The starting design is an antibody Fv that lies across the helices and connecting loops of its target, a helix-turn-helix domain-containing protein from Holdemania.

Target: MSNELSHTIKLRIQALAKERGMSLYQLSQISGMTQSTVNNLMNRETSSPTIATIKRLCDGLGITLAEFFDTDDFTGLKTKPTPKEKK

Starting design: VH: EVQLVQSGAEVKKPGASVKVSCKASGYTFTRVPIHWVRQAPGQGLEWMGRILPGSGRTNYAQKFQGRVTMTRDTSISTAYMELSRLRSDDTAVYYCARENADYWGQGTLVTVSS VL: QSVLTQPPSVSEAPRQRVTISCSGSSSIIGSNRVHWYQQLPGKAPKLLIYYGGFRPAGVSDRFSGSKSGTSASLAISGLQSEDEADYYCAAFDSSGGRVVFGGGTKLTVL

Co-folded model of the target and the binder:
Amino acid sequence: MSNELSHTIKLRIQALAKERGMSLYQLSQISGMTQSTVNNLMNRETSSPTIATIKRLCDGLGITLAEFFDTDDFTGLKTKPTPKEKK
Amino acid sequence: EVQLVQSGAEVKKPGASVKVSCKASGYTFTRVPIHWVRQAPGQGLEWMGRILPGSGRTNYAQKFQGRVTMTRDTSISTAYMELSRLRSDDTAVYYCARENADYWGQGTLVTVSS
Amino acid sequence: QSVLTQPPSVSEAPRQRVTISCSGSSSIIGSNRVHWYQQLPGKAPKLLIYYGGFRPAGVSDRFSGSKSGTSASLAISGLQSEDEADYYCAAFDSSGGRVVFGGGTKLTVL
Repeated sequence: MSNELSHTIKLRIQALAKERGMSLYQLSQISGMTQSTVNNLMNRETSSPTIATIKRLCDGLGITLAEFFDTDDFTGLKTKPTPKEKK
Repeated sequence: EVQLVQSGAEVKKPGASVKVSCKASGYTFTRVPIHWVRQAPGQGLEWMGRILPGSGRTNYAQKFQGRVTMTRDTSISTAYMELSRLRSDDTAVYYCARENADYWGQGTLVTVSS
Repeated sequence: QSVLTQPPSVSEAPRQRVTISCSGSSSIIGSNRVHWYQQLPGKAPKLLIYYGGFRPAGVSDRFSGSKSGTSASLAISGLQSEDEADYYCAAFDSSGGRVVFGGGTKLTVL
């Protein structure tokens, strides 16, 4: 089962780079991440970037976390319910 | 092609308000911020604030906090900047610029005179 | 007040090279996030260099950006009379969404 949130985050990263005319390699340079780290982040279907990783990208781009998530693409997303606690 | 087209020049008296519009085209308006920057005659560029058009969230420069209001209408891809309690040193060209200021509007001259 | 410092003016002969500096604290600039703008007389600013060294499509390779610590530089080689303009650096702050412009540098080609 695909992770809608993880996919949406990756699409947002791609859109931010594209709008600025940057390759993912250039994004890794300004974010202080290795090329392999960015490749793994973008190419793994089920993994989700950590918030810390997203903040690092935002620092490189010069945008806030609020700006990163400020698109309608993040509305209506669902995740699996959290496992309930033991009784 | 990305374009930002601003409303026309305005002449105002001290104490009045002005509202400048900036209509965006050629990109998805709600996905990138709009900044407002002004330039007094013979002076440099001065950042006033920005709006995130998706949410409508704003960040204002401290100098303008309390006098500036930035809004948008996503149905017509238009951002607005309103500056109240105008005084003569608010005479400037007001620009909108998107994102990291890769595209700028043509500028709107606001003249404040008694 | 501006926290990015640029020289008020620079001048250089045609076909020569000039540099324009932009300095500030590390808390404002951050590594490699300075953008440069050219403003021709009577015109809106135009992006020349972004993220310290990337050049948009259509900008001549005579324009280049470089960095050293908390200082950034715009270099213009092969100076032409058409390069006479005001030049601004800017930093985009990721923590608060704030933008800081330098005071601007007037370039004269003598």

All structures and binding outcomes here are computed, and none has been measured. Numbering runs sequentially along each chain. Binder residues are marked heavy or light, and unmarked residues belong to the target.

The heavy chain faces a largely acidic surface. Heavy R31 pairs with D73 and heavy R50 with E67, while heavy G54 and heavy S55 hydrogen-bond to D70. Light Y51 rests against R20, M22, I30 and L61, and light S94 meets D59, G62 and I63. Each candidate is made from the working design, the best so far, and compared with it.

What follows from light Y50F + light D93K? Light Y50 lies against R20 and hydrogen-bonds to the backbone of R20 and G21, while light D93 only grazes G62.

The modelled interaction gets much weaker. Light F50 settles against M22, and light K93 finds no stable partner. Phenylalanine lacks the hydroxyl that made the backbone bonds, a likely cost, although the accompanying charge reversal may contribute.

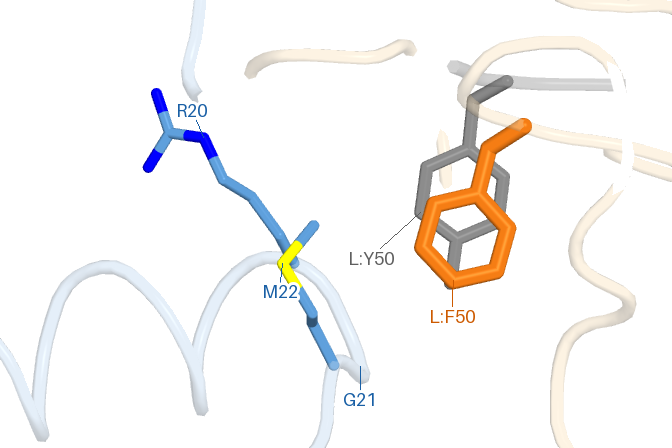
Light Y50F beside R20, G21 and M22, with the old side chain gray, the new one orange and target residues blue. Dashes in these pictures mark polar contacts in a single prediction; some don't hold up in repeat predictions, and the text doesn't count them.

How does heavy S55N + light G96A fare? Heavy S55 bonds to D70 through both backbone and side chain, and light G96 just brushes T64.

The pair is predicted to weaken binding. Heavy N55 keeps a side-chain bond to D70 but loses the backbone one, and light A96 makes no lasting contact. The shorter serine probably fits better around this carboxylate.

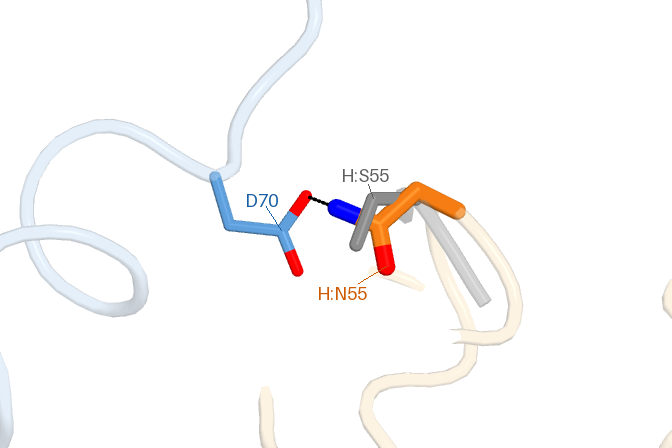
Heavy S55N next to the target's D70.

What about heavy S55N + heavy D102S? This replaces the same serine at D70, along with an aspartate that hardly reaches E19.

Predicted binding again diminishes. Heavy R57 gains a salt bridge to D70, but heavy N55 still lacks the backbone bond, and heavy S102 has no steady partner. The repeated loss casts suspicion on the asparagine, though it is never tested alone.

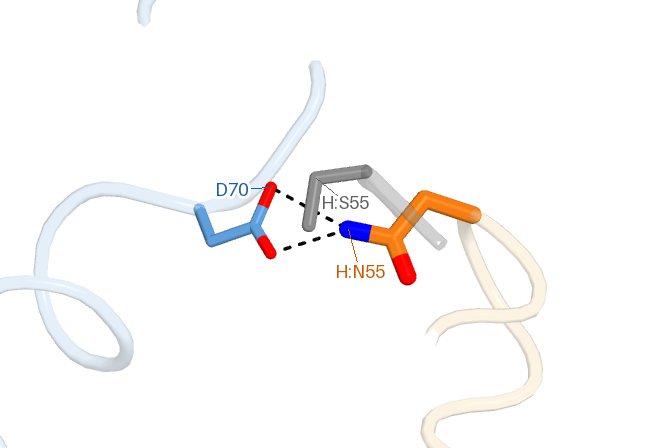
Heavy S55N and D70 as modelled in this candidate.

What does heavy E99F + light S94T do? Heavy E99 forms a salt bridge with R20 but sits near the like-charged E19. Light S94 hydrogen-bonds to D59 and nestles against G62 and I63.

It is predicted to weaken binding sharply. Heavy F99 contacts L16, R20 and I63, and light T94 adds a backbone bond to K55. However, the pose shifts, and light Y51 loses R20 and M22. The added bulk seems to win local contacts at the expense of the overall fit.

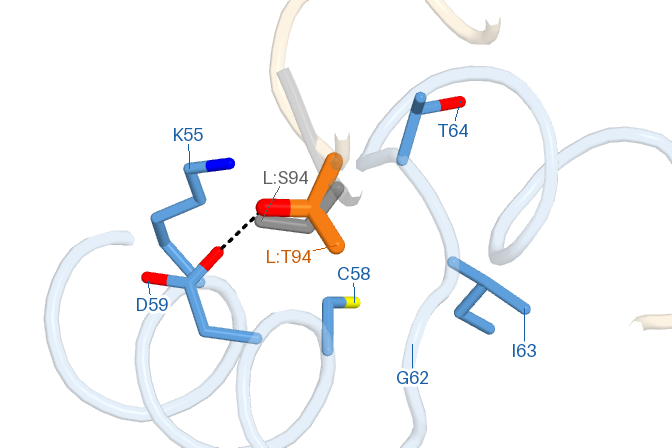
Light S94T among K55, D59, G62 and I63.

What happens with heavy P33S + heavy E99S? The proline leans on E67, and the glutamate lies by both R20 and E19.

The modelled interaction gets stronger, and this becomes the working design. Heavy S33 hydrogen-bonds to E67, and heavy S99 to E19 and R20. Plausibly, one serine supplies a donor that proline lacks, while the other relieves repulsion from E19 without adding bulk.

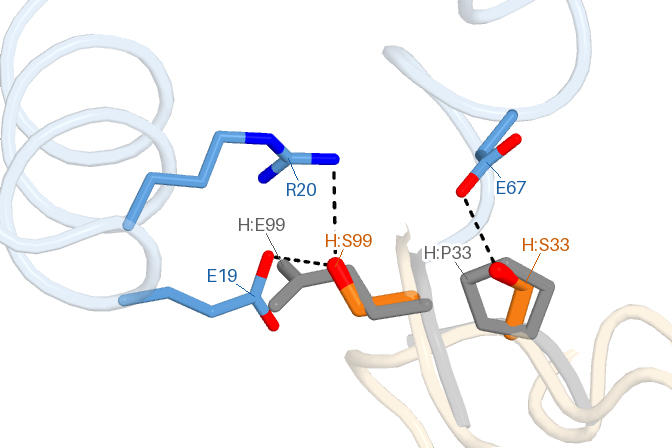
Heavy P33S + heavy E99S with E19, R20 and E67.

How does heavy R57W + light R33Y compare? Heavy R57 skims A66, while light R33 rests on D59 and bonds to its backbone.

Predicted binding falls steeply. Heavy W57 finds no stable contact, light Y33 turns to I30, and heavy S99 loses its bond to E19. Two large aromatics may be hard to accommodate, but the contacts do not show which mutation matters more.

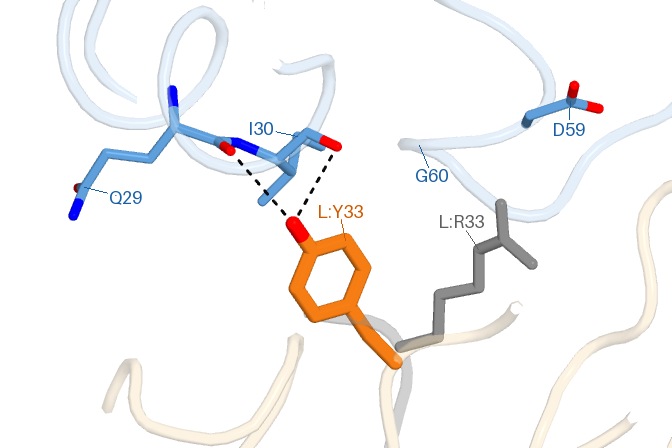
Light R33Y near Q29, I30, D59 and G60.

What comes of heavy R98M + light G97K? The original residues have only glancing contacts, with E19 and T64 respectively.

The modelled interaction becomes far weaker, and no reliable pose emerges. Removing a positive charge near E19 or crowding a loop at its glycine could be responsible, but there are no trustworthy new contacts to check.

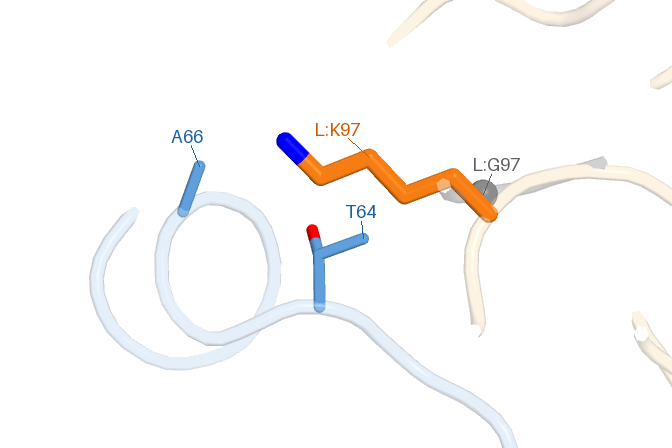
Light G97K laid onto the earlier design's pose, near T64 and A66.

Where does light Y51S + light S94Q lead? Light Y51 covers M22, I30 and L61 and bonds to R20 and the L61 backbone. Light S94 bonds to D59.

This is predicted to diminish binding greatly, and the binder's placement becomes uncertain. Serine presumably cannot cover the hydrophobic patch as a ring does, and glutamine may be too long for the space by D59.

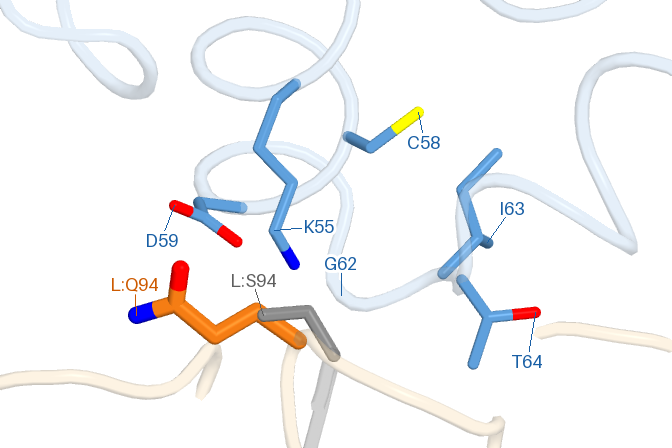
Light S94Q overlaid on the earlier pose, beside K55, D59, G62 and I63.

And light N32W + light S94N? Light N32 touches I30 and bonds to the Q29 backbone, while light S94 sits against D59, G62 and I63.

Predicted binding is much weaker, with no dependable pose to inspect. Both side chains grow, so crowding is a reasonable guess. Every enlargement of light S94 so far has fared badly, though always alongside another mutation.

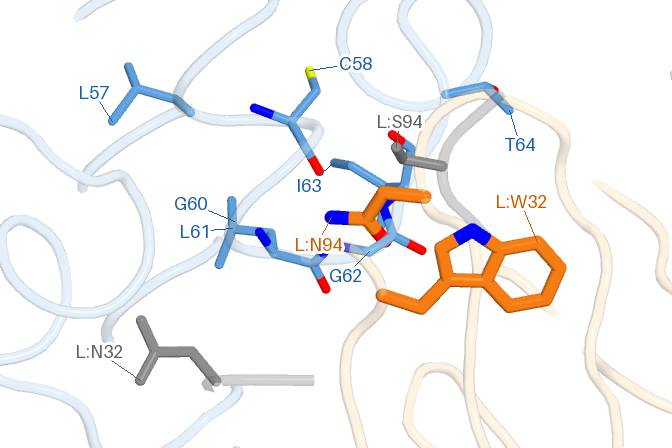
Light N32W + light S94N placed on the earlier pose, with C58, G60, L61, G62 and I63.

What is the effect of heavy L52K + light D93T? The leucine lies against E67 and D70, and the aspartate scarcely meets G62.

The modelled interaction weakens greatly, and the complex cannot be placed with confidence. Lysine looks attractive beside two acids, but leucine's branched, nonpolar shape may matter more than charge. Light D93 might also support its own loop.

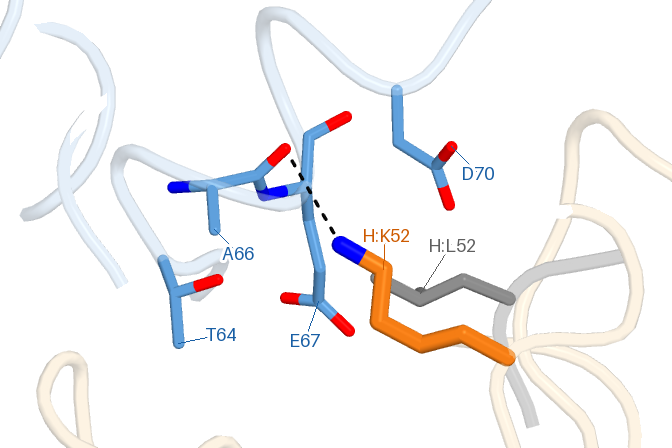
Heavy L52K with T64, A66, E67 and D70.

How does heavy S99R + light F54P turn out? The serine bonds to E19 and R20, and the phenylalanine covers Q26 and I30.

It is predicted to weaken binding severely. Heavy R99 gains salt bridges to E19 and E67 but approaches the positive R12 and R20. Light P54 contacts R20 and G21 instead of the ring's former partners. Charge repulsion and lost aromatic packing probably outweigh the new bridges.

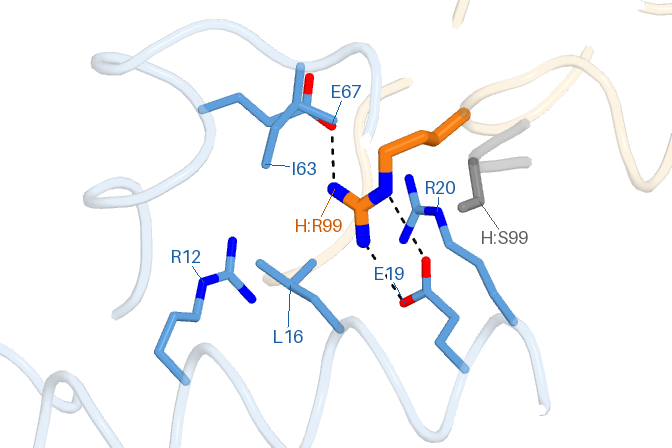
Heavy S99R among R12, E19, R20, I63 and E67.

What changes with heavy P53V + light N32G? Heavy P53 is at the fringe of D70, and light N32 contacts Q29 and I30.

Predicted binding is essentially unchanged, so the working design stays. Heavy V53 remains peripheral and light G32 has no steady contact, while heavy R50 gains a bond to T64. The asparagine's contacts appear dispensable, or are compensated elsewhere.

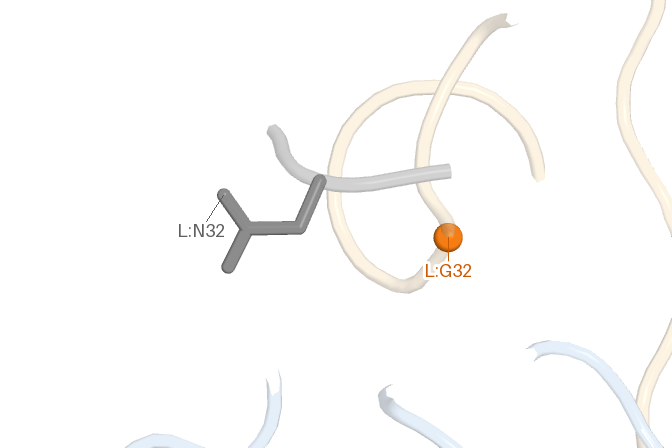
Light N32G, with the old binder laid onto the new pose and no target residue near enough to draw.

What results from heavy V32L + light R33H? The valine touches E19, and the arginine lies on D59 and bonds to its backbone.

The pair is predicted to boost binding and is carried into the working design. Heavy L32 stays against E19, which gains a salt bridge from heavy R98 and loses its bond to heavy S99. Light H33 bonds to the I30 backbone and fits against I30 and G60. Tyrosine also reached I30, so that contact alone is no explanation. The smaller ring, the leucine or both may improve the fit.

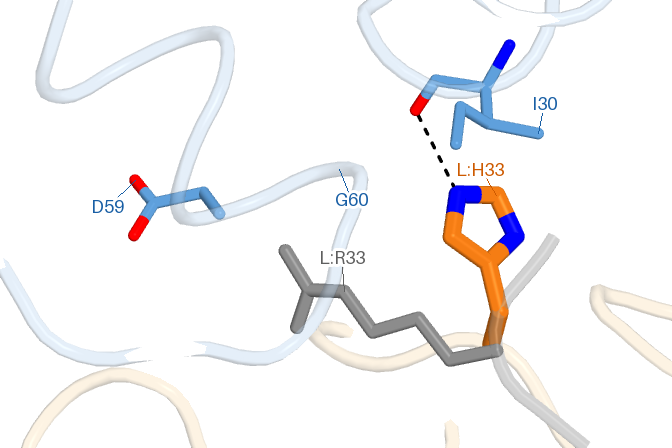
Light R33H beside I30, D59 and G60.

What should be expected of heavy R31G + light F92P? Heavy R31 pairs with D73 and bonds to R12 through its own backbone. Light F92 rests on G62.

The modelled interaction holds about level, and neither mutation is kept. Heavy G31 retains the R12 bond, light P92 only brushes G62, and heavy S33 and heavy S99 add bonds to E67. These may offset the missing salt bridge.

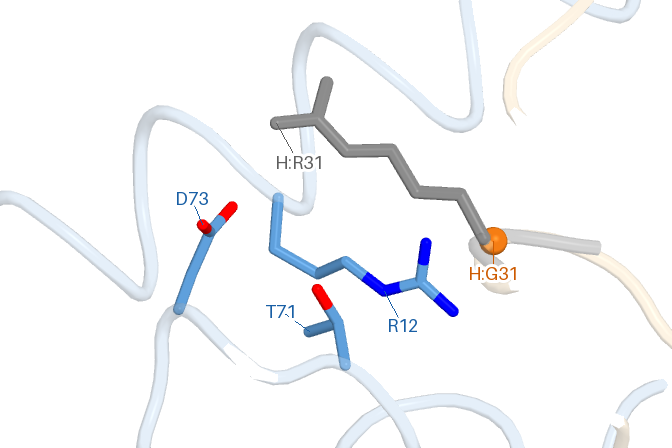
Heavy R31G with R12, T71 and D73.

How about light N32Y + light F92P? In the current working design, light N32 has no steady partner, and light F92 touches G62.

This is predicted to diminish binding. Light Y32 reaches D59 and light P92 meets G62, but light S94 loses both partners. Since the proline was tolerated in the previous pairing, the tyrosine displacing light S94 is the likelier cause.

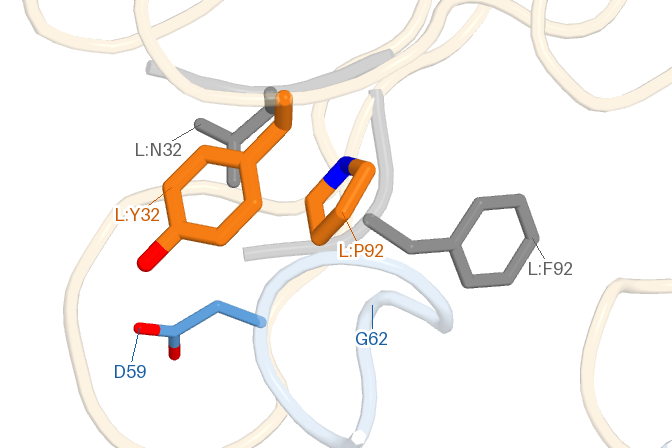
Light N32Y + light F92P near D59 and G62.

What does light F92T + light S95D bring? The phenylalanine sits on G62, and the serine skirts K55 and T64.

The modelled interaction gets weaker. Light T92 still meets G62, light D95 forms no salt bridge with K55, and light S94 slips off I63. An acid left unpaired near D59 may be unfavorable, though these small changes explain little.

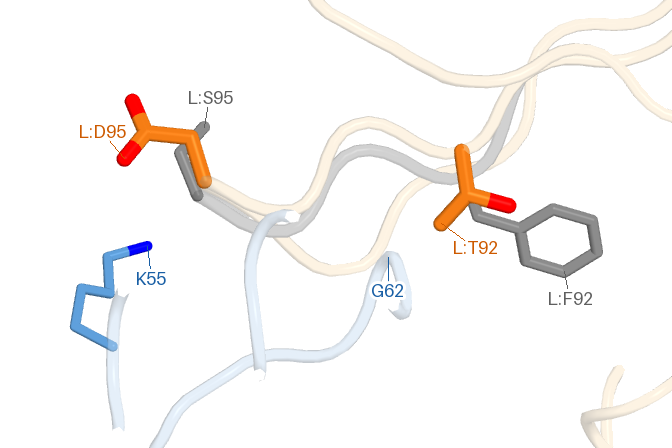
Light F92T + light S95D alongside K55 and G62.

How does binding respond to heavy R31D + heavy N100G? Heavy R31 engages R12 and D73, while heavy N100 is only just within reach of R20.

It is predicted to weaken. Heavy D31 keeps the backbone bond to R12 but brings negative charge near E19, and heavy G100 stays marginal. Glycine was tolerated in place of heavy R31, so repulsion or a loosened loop at heavy G100 seems a better explanation than the lost salt bridge.

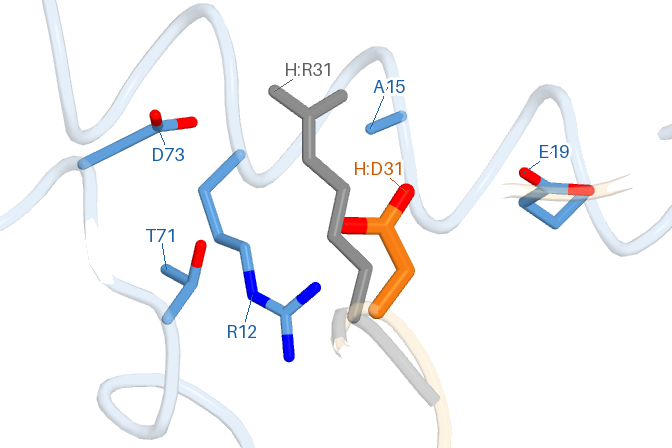
Heavy R31D amid R12, E19, T71 and D73.

What is the outcome of light F92Y + light S94G? Both original residues touch G62, and the serine also contacts I63 and bonds to D59.

The modelled interaction gets weaker. Both replacements merely graze the target, and the D59 bond disappears. Glycine probably offers too little here, although the tyrosine may share responsibility.

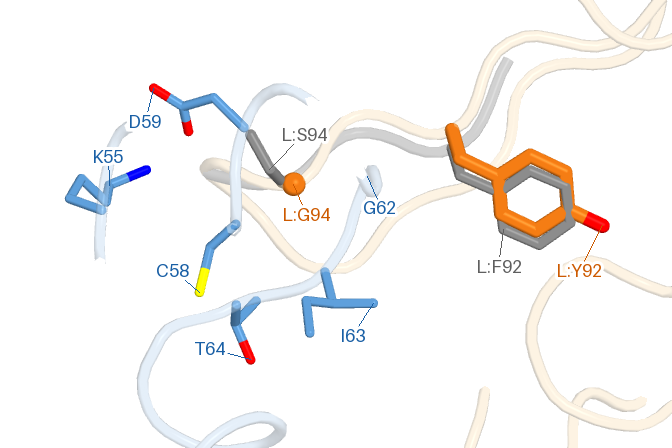
Light F92Y + light S94G with D59, G62, I63 and T64.

The best design overall carries heavy V32L + heavy P33S + heavy E99S + light R33H. It is predicted to bind far more strongly than the start, with moderate confidence in the modelled interface.

Final design: VH: EVQLVQSGAEVKKPGASVKVSCKASGYTFTRLSIHWVRQAPGQGLEWMGRILPGSGRTNYAQKFQGRVTMTRDTSISTAYMELSRLRSDDTAVYYCARSNADYWGQGTLVTVSS VL: QSVLTQPPSVSEAPRQRVTISCSGSSSIIGSNHVHWYQQLPGKAPKLLIYYGGFRPAGVSDRFSGSKSGTSASLAISGLQSEDEADYYCAAFDSSGGRVVFGGGTKLTVL

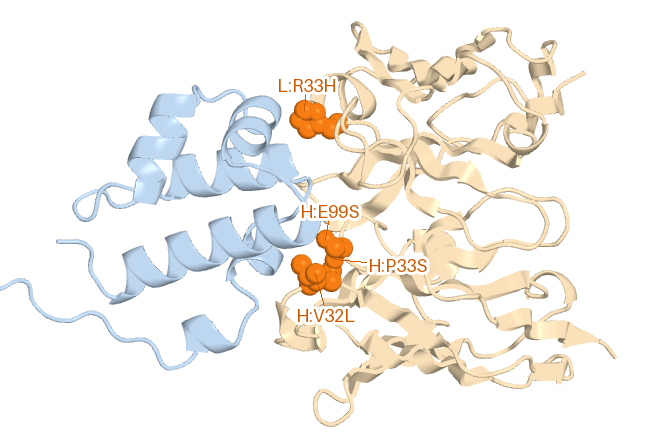
The whole final complex, with the target pale blue, the binder pale orange and side chains that differ from the start as orange spheres.

Against this target, the predictions favor small hydrogen-bonding side chains at the charged sites: heavy S33 at E67, heavy S55 at D70, heavy S99 at R20 and light S94 at D59. They favor leucines at heavy 32 and heavy 52 for packing, with heavy R98 pairing with E19. Around R20 and the hydrophobic patch of M22, I30 and L61, they favor rings: light Y50 and light Y51 with their hydroxyls, light F54 and the compact light H33.

They disfavor bulk or charge at heavy 99, where the target mixes positive and negative residues, as well as resizing light S94, placing an acid at heavy 31 and removing the aromatics at the patch. Because the mutations come in pairs, each positional preference is an inference. Overall, the predictions favor new contacts that leave the existing fit intact.